# Side-chain swaps in a minibinder against phenylalanyl-tRNA synthetase subunit beta

The target was phenylalanyl-tRNA synthetase subunit beta from Chitinophagaceae, possibly a single domain of it.

Target sequence: MSQVIEEKIKQIQEKLIQLCRRNAAIEKENSLLKEALEEQKTAAANAQTNMEAMQQQLDIARYGNSEMNPTERKAFEKRINTYLKEIDKCIALLSV

Starting binder sequence: SIREAIEKKVETIRELRDALKDSVESAPPKEIAKILIELLEEVQKALNLAIELKREERERERRERGGGGRERN

Predicted complex (target, then binder):
């Protein structure tokens, strides 16, 4: 009689240990997911700040002189291509 | 849905990006700046939607995983 009760108590204790382990694992996963979401939110905010800075520089080009010598033209093209690379990073971020 | 809105904006963004790539070596700088500003505006709108989508996903995941902590009268 007491041996049967003792085995049942032991089985209950083992189940409680398993539940505690599962709960701790779930809380760790939740914490890791929260961190990943905050990192992604930060990346999007940084991208928005970069876009605002690019817009400001483009407003200057939009309202400035339209005539460029070949050297100035190549520098402008290089800057535009740099902005296109940043936009490609944003497209990748938006596509996940 | 927000996800569908983001996907549609990404399509528009890709179209503007491709148009700009085709024009960068030949178009006047004023026209390039105009197109790129429009492109950046669409990217900013899509990023705002993506932030809202992440908030909804975080709230849904929190509800599904942590629902046992609610107070009841």
């Amino acid at each position: 009689m007491s041996q049967v009760i003792e085995e049942k108590i032991k089985q209950i204790q083992e189940k409680l240990i398993q539940l505690c382990r599962r709960n701790a694992a779930i809380e760790k996963e939740n914490s890791l997911l929260k961190e990943a979401l905050e990192e992604q939110k930060t990346a999007a905010a940084n991208a928005q700040t970069n876009m605002e800075a690019m817009q400001q520089q483009l407003d200057i080009a939009r309202y400035g002189n339209s005539e460029m010598n070949p050297t100035e033209r190549k520098a402008f093209e290089k800057r535009i291509n740099t902005y296109l690379k940043e936009i490609d990073k944003c497209i990748a971020l938006l596509s996940v | 849905s927000i996800r569908e809105a983001i996907e549609k904006k990404v399509e528009t963004i890709r179209e503007l990006r491709d148009a700009l790539k085709d024009s960068v070596e030949s178009a006047p700088p004023k026209e390039i700046a105009k197109i790129l500003i429009e492109l950046l505006e669409e990217v900013q709108k899509a990023l705002n939607l993506a932030i809202e989508l992440k908030r909804e996903e975080r709230e849904r995941e929190r509800r599904e995983r942590g629902g046992g902590g609610r107070e009841r009268n």

All structures and effects on binding were a model's predictions, presumably reasonable but never measured.

Design 1. When I13F/L40T was made in the starting binder, predicted binding went down. Binder Leu40 had rested against target Met51, Met54 and Ile87, whereas the smaller, more polar Thr40 only grazed Ile87. Binder Phe13 kept the isoleucine's contact with target Ile91 and also reached Leu94. The binder moved on the target, and its Leu47 left target Ala44. Either swap could have been responsible, and the starting design remained the running best.

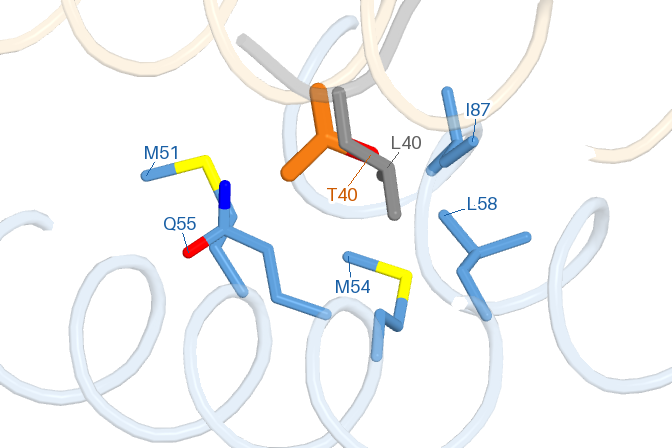
L40T beside target Met51, Met54 and Ile87, with the old side chain in gray, the new one in orange and target residues in blue. These views use one predicted model apiece and draw its polar contacts as dashes; the text counts only contacts that most of the models share.

Design 2. L36A/R58L was predicted to be favorable for binding. Binder Arg58 had placed a positive charge near target Lys34, while Leu58 lay against the nonpolar target residues Leu33, Ala36 and Leu37. Shortening binder Leu36 to alanine gave up target Ile80 and Tyr83 but retained target Leu58. Relief of charge repulsion and a closer fit of the binder's second helix were both plausible contributions, although neither swap was isolated. Both were carried forward.

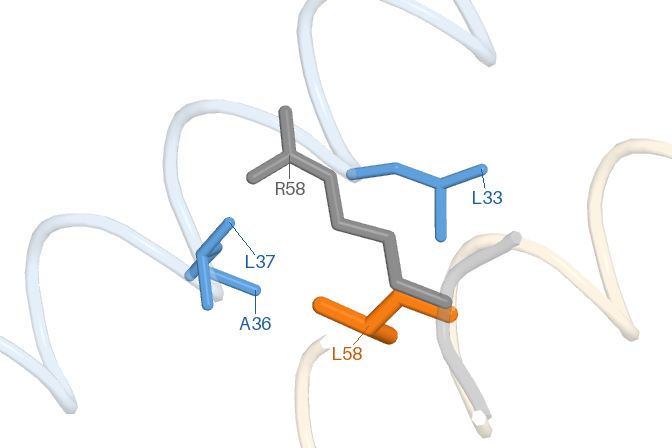
R58L near target Leu33, Ala36 and Leu37, with the earlier binder superimposed on the new pose.

Design 3. With E41N/R65N, the modelled binder appeared to hold the target about as tightly as the running best. Binder position 41 only brushed target Gln55, whether as glutamate or asparagine. Binder Arg65 had formed a salt bridge with target Glu29, and Asn65 replaced it with a hydrogen bond, so one polar contact may have stood in for another. Neither swap was kept.

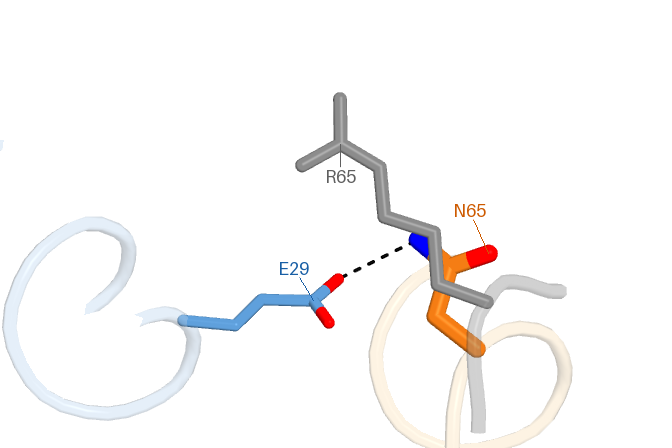
R65N next to target Glu29.

Design 4. The A27V/L40V variant's predicted binding outperformed the running best. Binder Leu40 had touched target Met51, Met54, Gln55 and Ile87, and the shorter Val40 kept just the methionines. In the binder's loop, Val27 preserved the alanine's backbone hydrogen bond to target Arg73, which also gained contacts with binder Glu25 and Pro29. A compact nonpolar residue at position 40 may have let the binder settle better, though this pair alone could not establish that. Both swaps were carried forward.

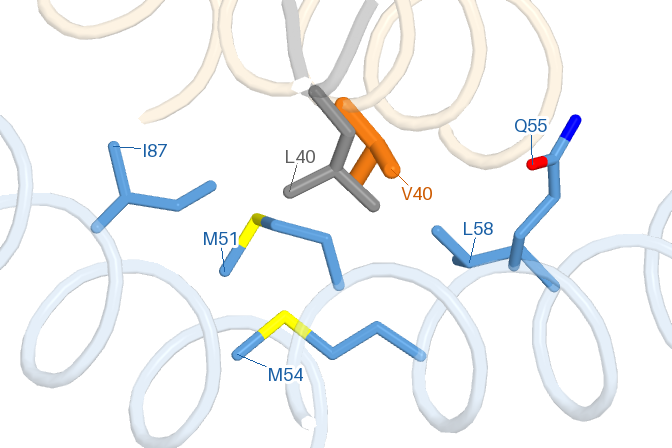
L40V among target Met51, Met54, Gln55, Leu58 and Ile87.

Design 5. Variant L20Y behaved in the model as a severely compromised binder and was discarded. Binder Tyr20 met target Ile80 and Leu84, as the leucine had. However, binder Val24 and Ile32 both lost target Ile80, and binder Glu25 lost its backbone hydrogen bond to target Arg73. The larger ring probably crowded its neighbors away from this patch.

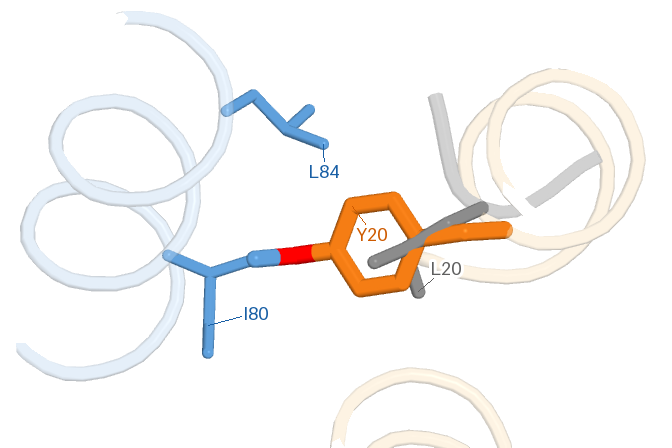
L20Y beside target Ile80 and Leu84.

Design 6. Incorporating A33L/L47N left computed affinity essentially unaltered. The binder nevertheless sat differently: its position 33 moved from target Ala61 and Arg62 to Met51, Met54 and Gln55. Binder Leu47 had contacted target Ala44, Ala47, Gln48 and Leu94, whereas Asn47 hydrogen-bonded to the backbone of target Gln40. New contacts apparently offset those lost, so the result said little about either swap in the previous pose. The running best was unchanged.

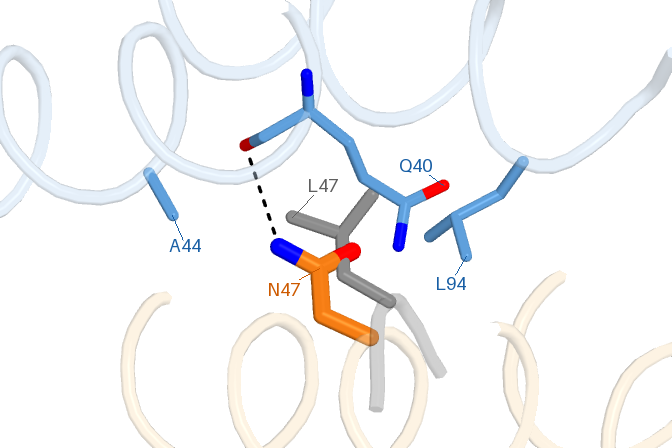
L47N with target Gln40, Ala44 and Leu94, the earlier binder overlaid on the new pose.

Design 7. When K30D was introduced, predicted binding stayed about level. Binder Lys30 had hydrogen-bonded to the backbone of target Gly64, while Asp30 made only glancing contact with target Ala61 and Arg62. That bond seemed dispensable, or else was balanced by gains elsewhere, such as binder Ile6 reaching target Leu94. The swap was not retained.

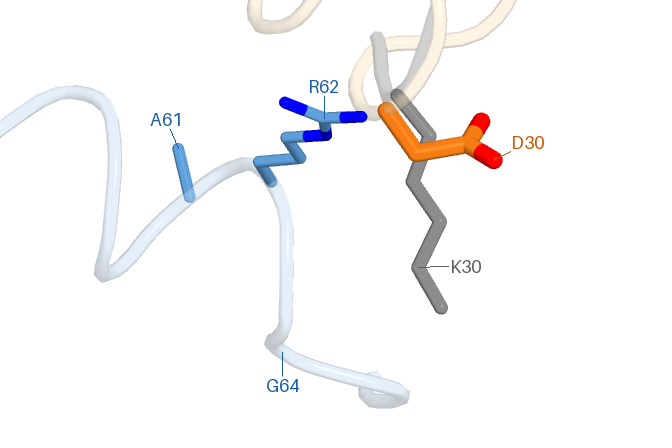
K30D near target Ala61, Arg62 and Gly64.

Design 8. A36L/L58R was unfavorable for modelled binding and was dropped. This reversal of design 2 returned binder Arg58 to the like charge of target Lys34, albeit with a hydrogen bond to target Asn30. Binder Leu36 regained target Ile80 and Tyr83, but binder Leu20 and Val24 lost their hold on Ile80. Crowding, repulsion or both could have accounted for the decline.

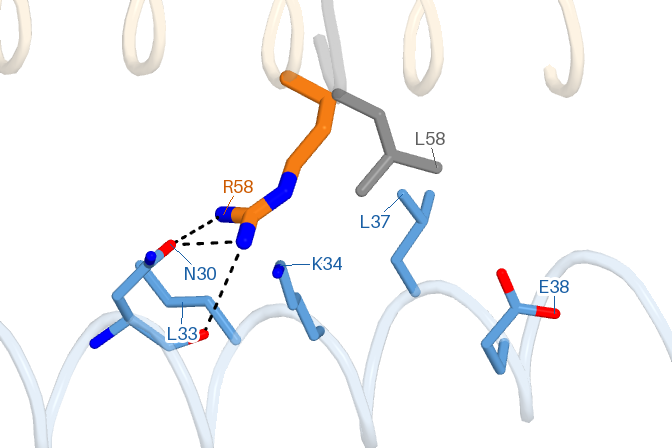
L58R among target Asn30, Leu33, Lys34, Leu37 and Glu38.

Design 9. With L47A, the binder was predicted to hold the target far less tightly. Binder Leu47 had spanned target Ala44, Ala47, Gln48 and Leu94, linking two distant stretches of the target sequence. Ala47 scarcely reached Leu94, and binder Val40 and Val43 lost target Met54 and Met51, respectively. A methyl group was presumably too small to fill this largely nonpolar site, and Leu47 stayed.

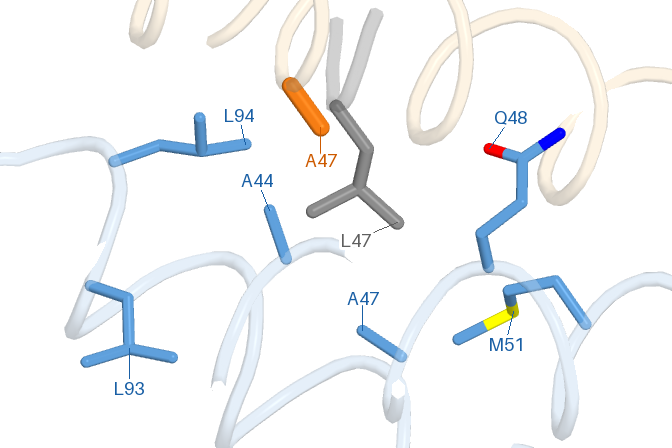
L47A with target Ala44, Ala47, Gln48 and Leu94.

Design 10. The Q44L/L58R variant's computed binding fell far below the running best. Binder Gln44 had lain against target Gln48 and Met51 and hydrogen-bonded to Gln55. In a rearranged complex, Leu44 faced target Tyr83 and Ile87 instead, and binder Arg58 found no lasting partner where the leucine had met target Lys34 and Leu37. The glutamine may have helped set the binder's position, but its effect could not be separated from that of L58R. Both swaps were discarded.

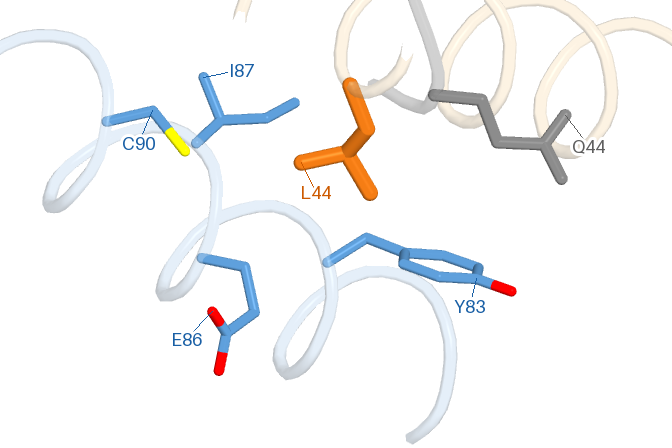
Q44L near target Tyr83, Glu86, Ile87 and Cys90, with the earlier binder superimposed on the new pose.

Design 11. Variant N73D behaved in the prediction as a binder equivalent to the running best. The binder's last residue had no persistent contact with the target as either asparagine or aspartate, so the added charge probably had little to act on. The swap was not adopted.

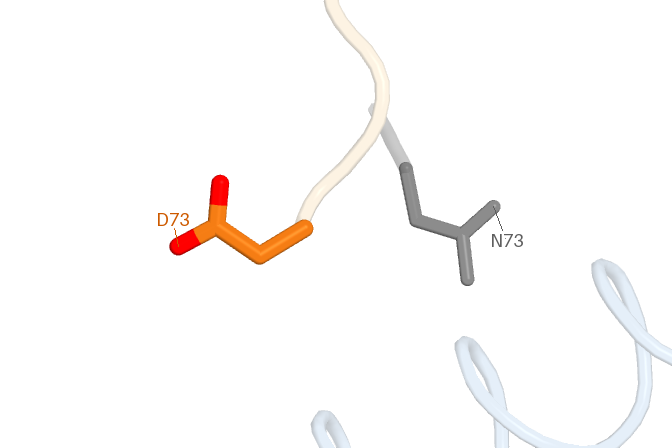
N73D with the earlier binder overlaid on the new pose and no target residue near enough to draw.

Design 12. Incorporating I37V did not appreciably change predicted affinity. Binder Val37 leaned on target Leu58 and Arg62 just as Ile37 had, suggesting that the extra methyl group of isoleucine contributed little. The running best kept Ile37.

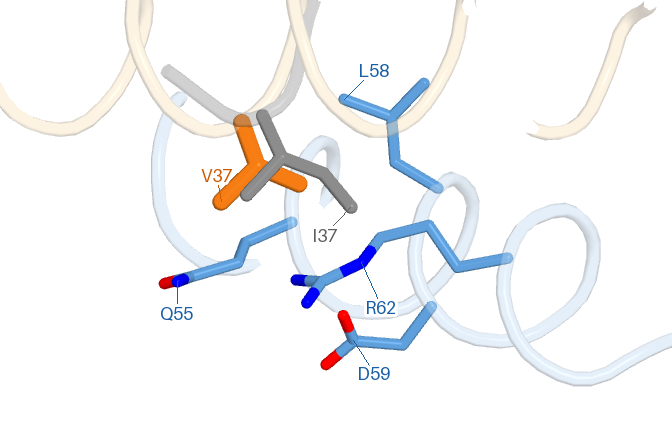
I37V beside target Gln55, Leu58, Asp59 and Arg62.

Design 13. When K54N was made, predicted binding went up. Binder Lys54 had contacted target Leu37 and hydrogen-bonded to Gln40. Asn54 instead bonded to the backbone of target Leu37 and lay against both Leu37 and Lys41. Elsewhere, binder Ile6 reached target Leu94, and binder Gln44 gained a backbone hydrogen bond to target Gln48, although binder Lys34 came near the like charge of target Arg62. A short, neutral amide may have suited this lysine-bearing stretch of the target better than a long cation. The swap was carried forward.

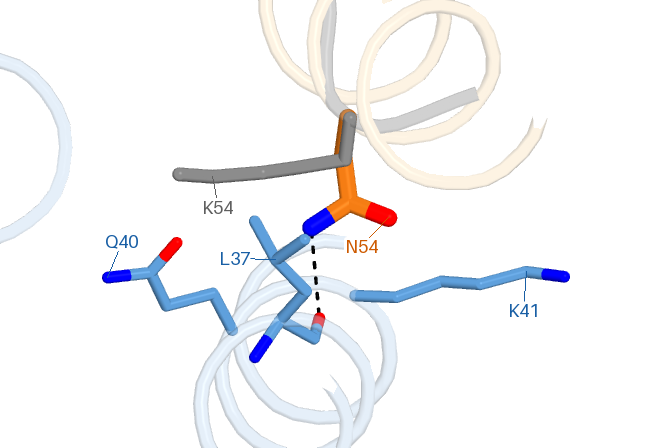
K54N with target Leu37, Gln40 and Lys41.

Design 14. E25S/N48L was roughly neutral for computed binding. Binder Ser25 gave up the glutamate's backbone hydrogen bond to target Arg73, but also removed a negative charge near target Glu77. Binder Leu48 only skimmed target Gln48, with which Asn48 had formed a hydrogen bond. These effects may have been small or may have cancelled, and neither swap was kept.

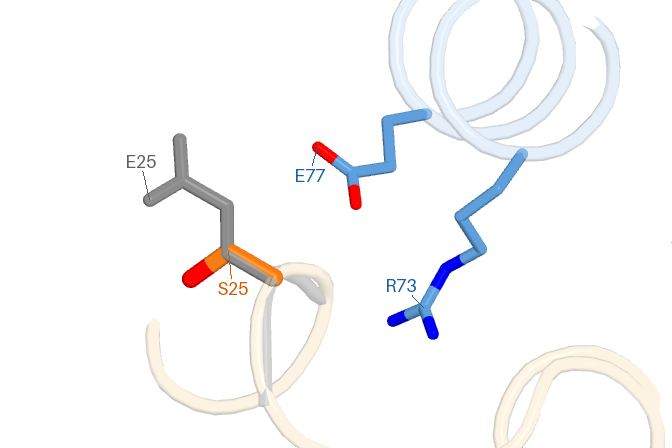
E25S near target Arg73 and Glu77.

Design 15. With R3F/A46P, the modelled binder appeared to hold the target less tightly. Binder Arg3 had been marginally in reach of target Val96, and Phe3 had no stable partner. Binder Pro46 touched target Leu94 as the alanine had, but binder Ile6 lost Leu94 and binder Asn54 lost its bond to the target backbone. Proline lacks the amide hydrogen that a helix relies on and may have distorted the second helix, though R3F could also have contributed. The pair was dropped.

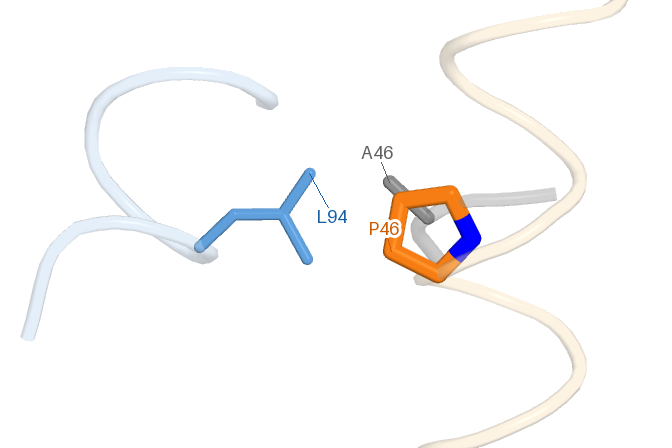
A46P next to target Leu94.

Design 16. The L20F/P29M variant's predicted binding underperformed the running best. Binder Phe20 retained target Ile80 and Leu84, but binder Val24 lost Ile80, as it had with tyrosine in design 5. Binder Met29 kept the proline's contacts with target Met68 and Phe76 but not with Arg73. The result was consistent with crowding by a ring at position 20, without excluding a cost from replacing the proline. Neither swap was retained.

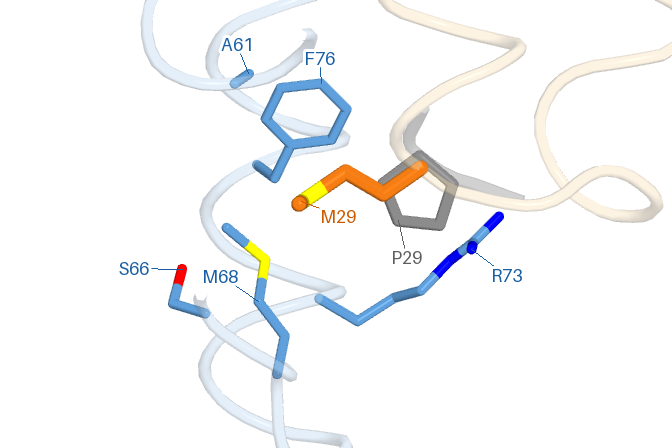
P29M among target Met68, Arg73 and Phe76.

Design 17. Variant I13Y behaved in the model as a much weaker binder and was set aside. Binder Tyr13 added target Leu94 to the isoleucine's contact with Ile91, as phenylalanine had in design 1. Some other contacts appeared too, but binder Leu20 lost target Ile80 and binder Val40 lost target Met54. The bulky ring perhaps gained local contact at the expense of the fit farther along the interface.

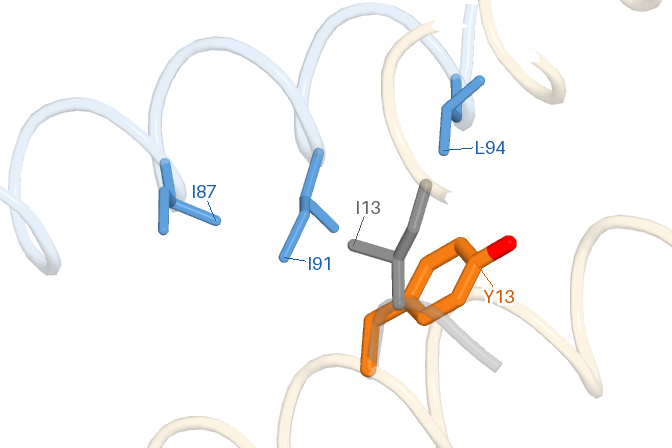
I13Y beside target Ile87, Ile91 and Leu94.

Design 18. Incorporating R17E left expected affinity about the same. Binder Arg17 had formed a salt bridge with target Asp88, whereas Glu17 set a like charge beside it while touching target Leu84 and Ile87. Binder Val43 also reached target Ile87. Tolerance of a charge reversal suggested that the salt bridge was worth little, or that the new packing compensated. Arg17 was kept.

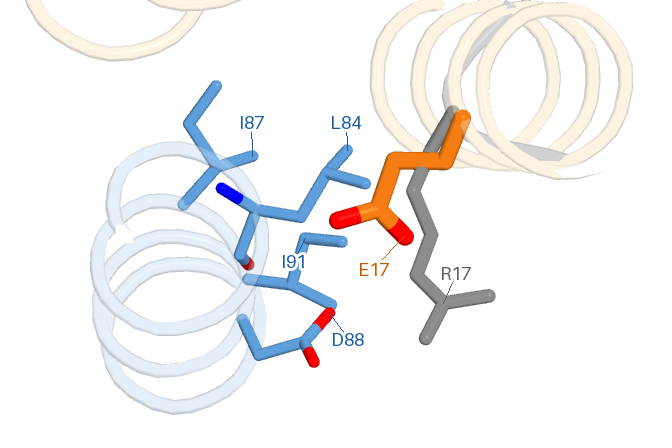
R17E with target Leu84, Ile87, Asp88 and Ile91.

Design 19. When V40L was made, predicted binding dropped sharply. Binder Leu40 extended beyond the valine's partners, target Met51 and Met54, to Gln55, Leu58 and Ile87. However, the hydrogen bonds from binder Gln44 to target Gln48 and from binder Asn54 to target Leu37 disappeared. This swap isolated position 40 and suggested that leucine, despite touching more, kept the second helix from seating well. Val40 stayed.

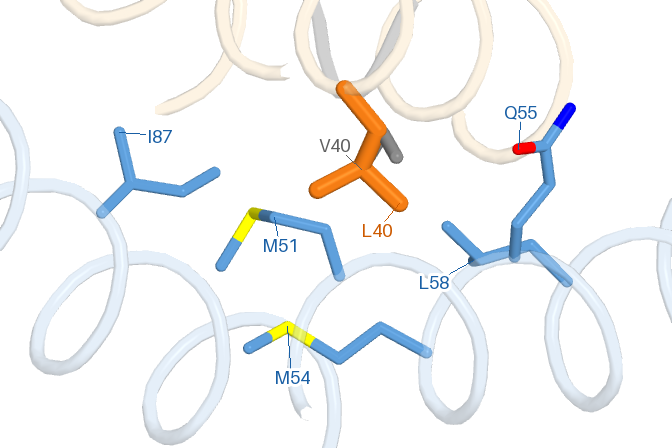
V40L among target Met51, Met54, Gln55, Leu58 and Ile87.

The best design overall was design 13, which carried A27V/L36A/L40V/K54N/R58L. It was predicted to bind far better than the starting design, and its interface was modelled with confidence.

Final binder sequence: SIREAIEKKVETIRELRDALKDSVESVPPKEIAKIAIELVEEVQKALNLAIELNREELERERRERGGGGRERN

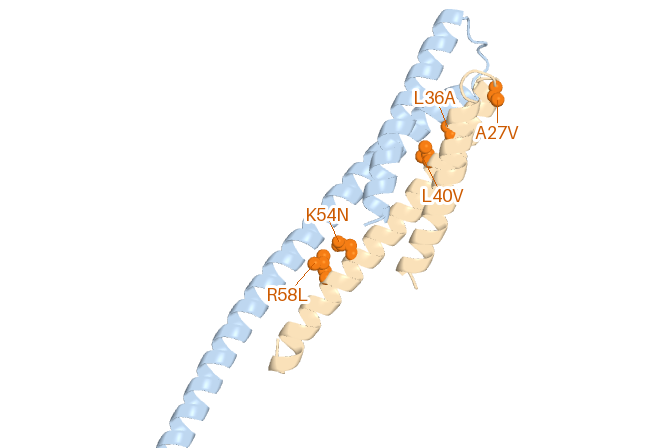
The whole final complex, with the target in pale blue, the binder in pale orange and side chains that differ from the start as orange spheres.

Taken together, the predictions favored a largely aliphatic binder face with side chains closely matched to the available space. On the first helix, they favored Ile13 against target Ile91 and Leu20 against target Ile80 and Leu84. On the second, they favored a compact Val40 against target Met51 and Met54, and a larger Leu47 between target Ala44 and Leu94. Farther along, they preferred a short, neutral Asn54 able to bond to the backbone of target Leu37. A small binder Ala36 and a nonpolar binder Leu58, the latter beside target Lys34 and Leu37, were supported as a pair, while the contribution of binder Val27 was never isolated.

The predictions argued most clearly against tyrosine at binder positions 13 and 20, leucine at 40 and alanine at 47. Paired swaps also cast doubt on phenylalanine at 13 or 20, threonine at 40, leucine at 44, proline at 46 and arginine at 58. Binder positions 17, 25, 30, 37, 41, 48, 65 and 73 tolerated the swaps tried. Overall, predicted binding to this target depended more on the fit of the whole interface than on any tested salt bridge or on the reach of a single side chain.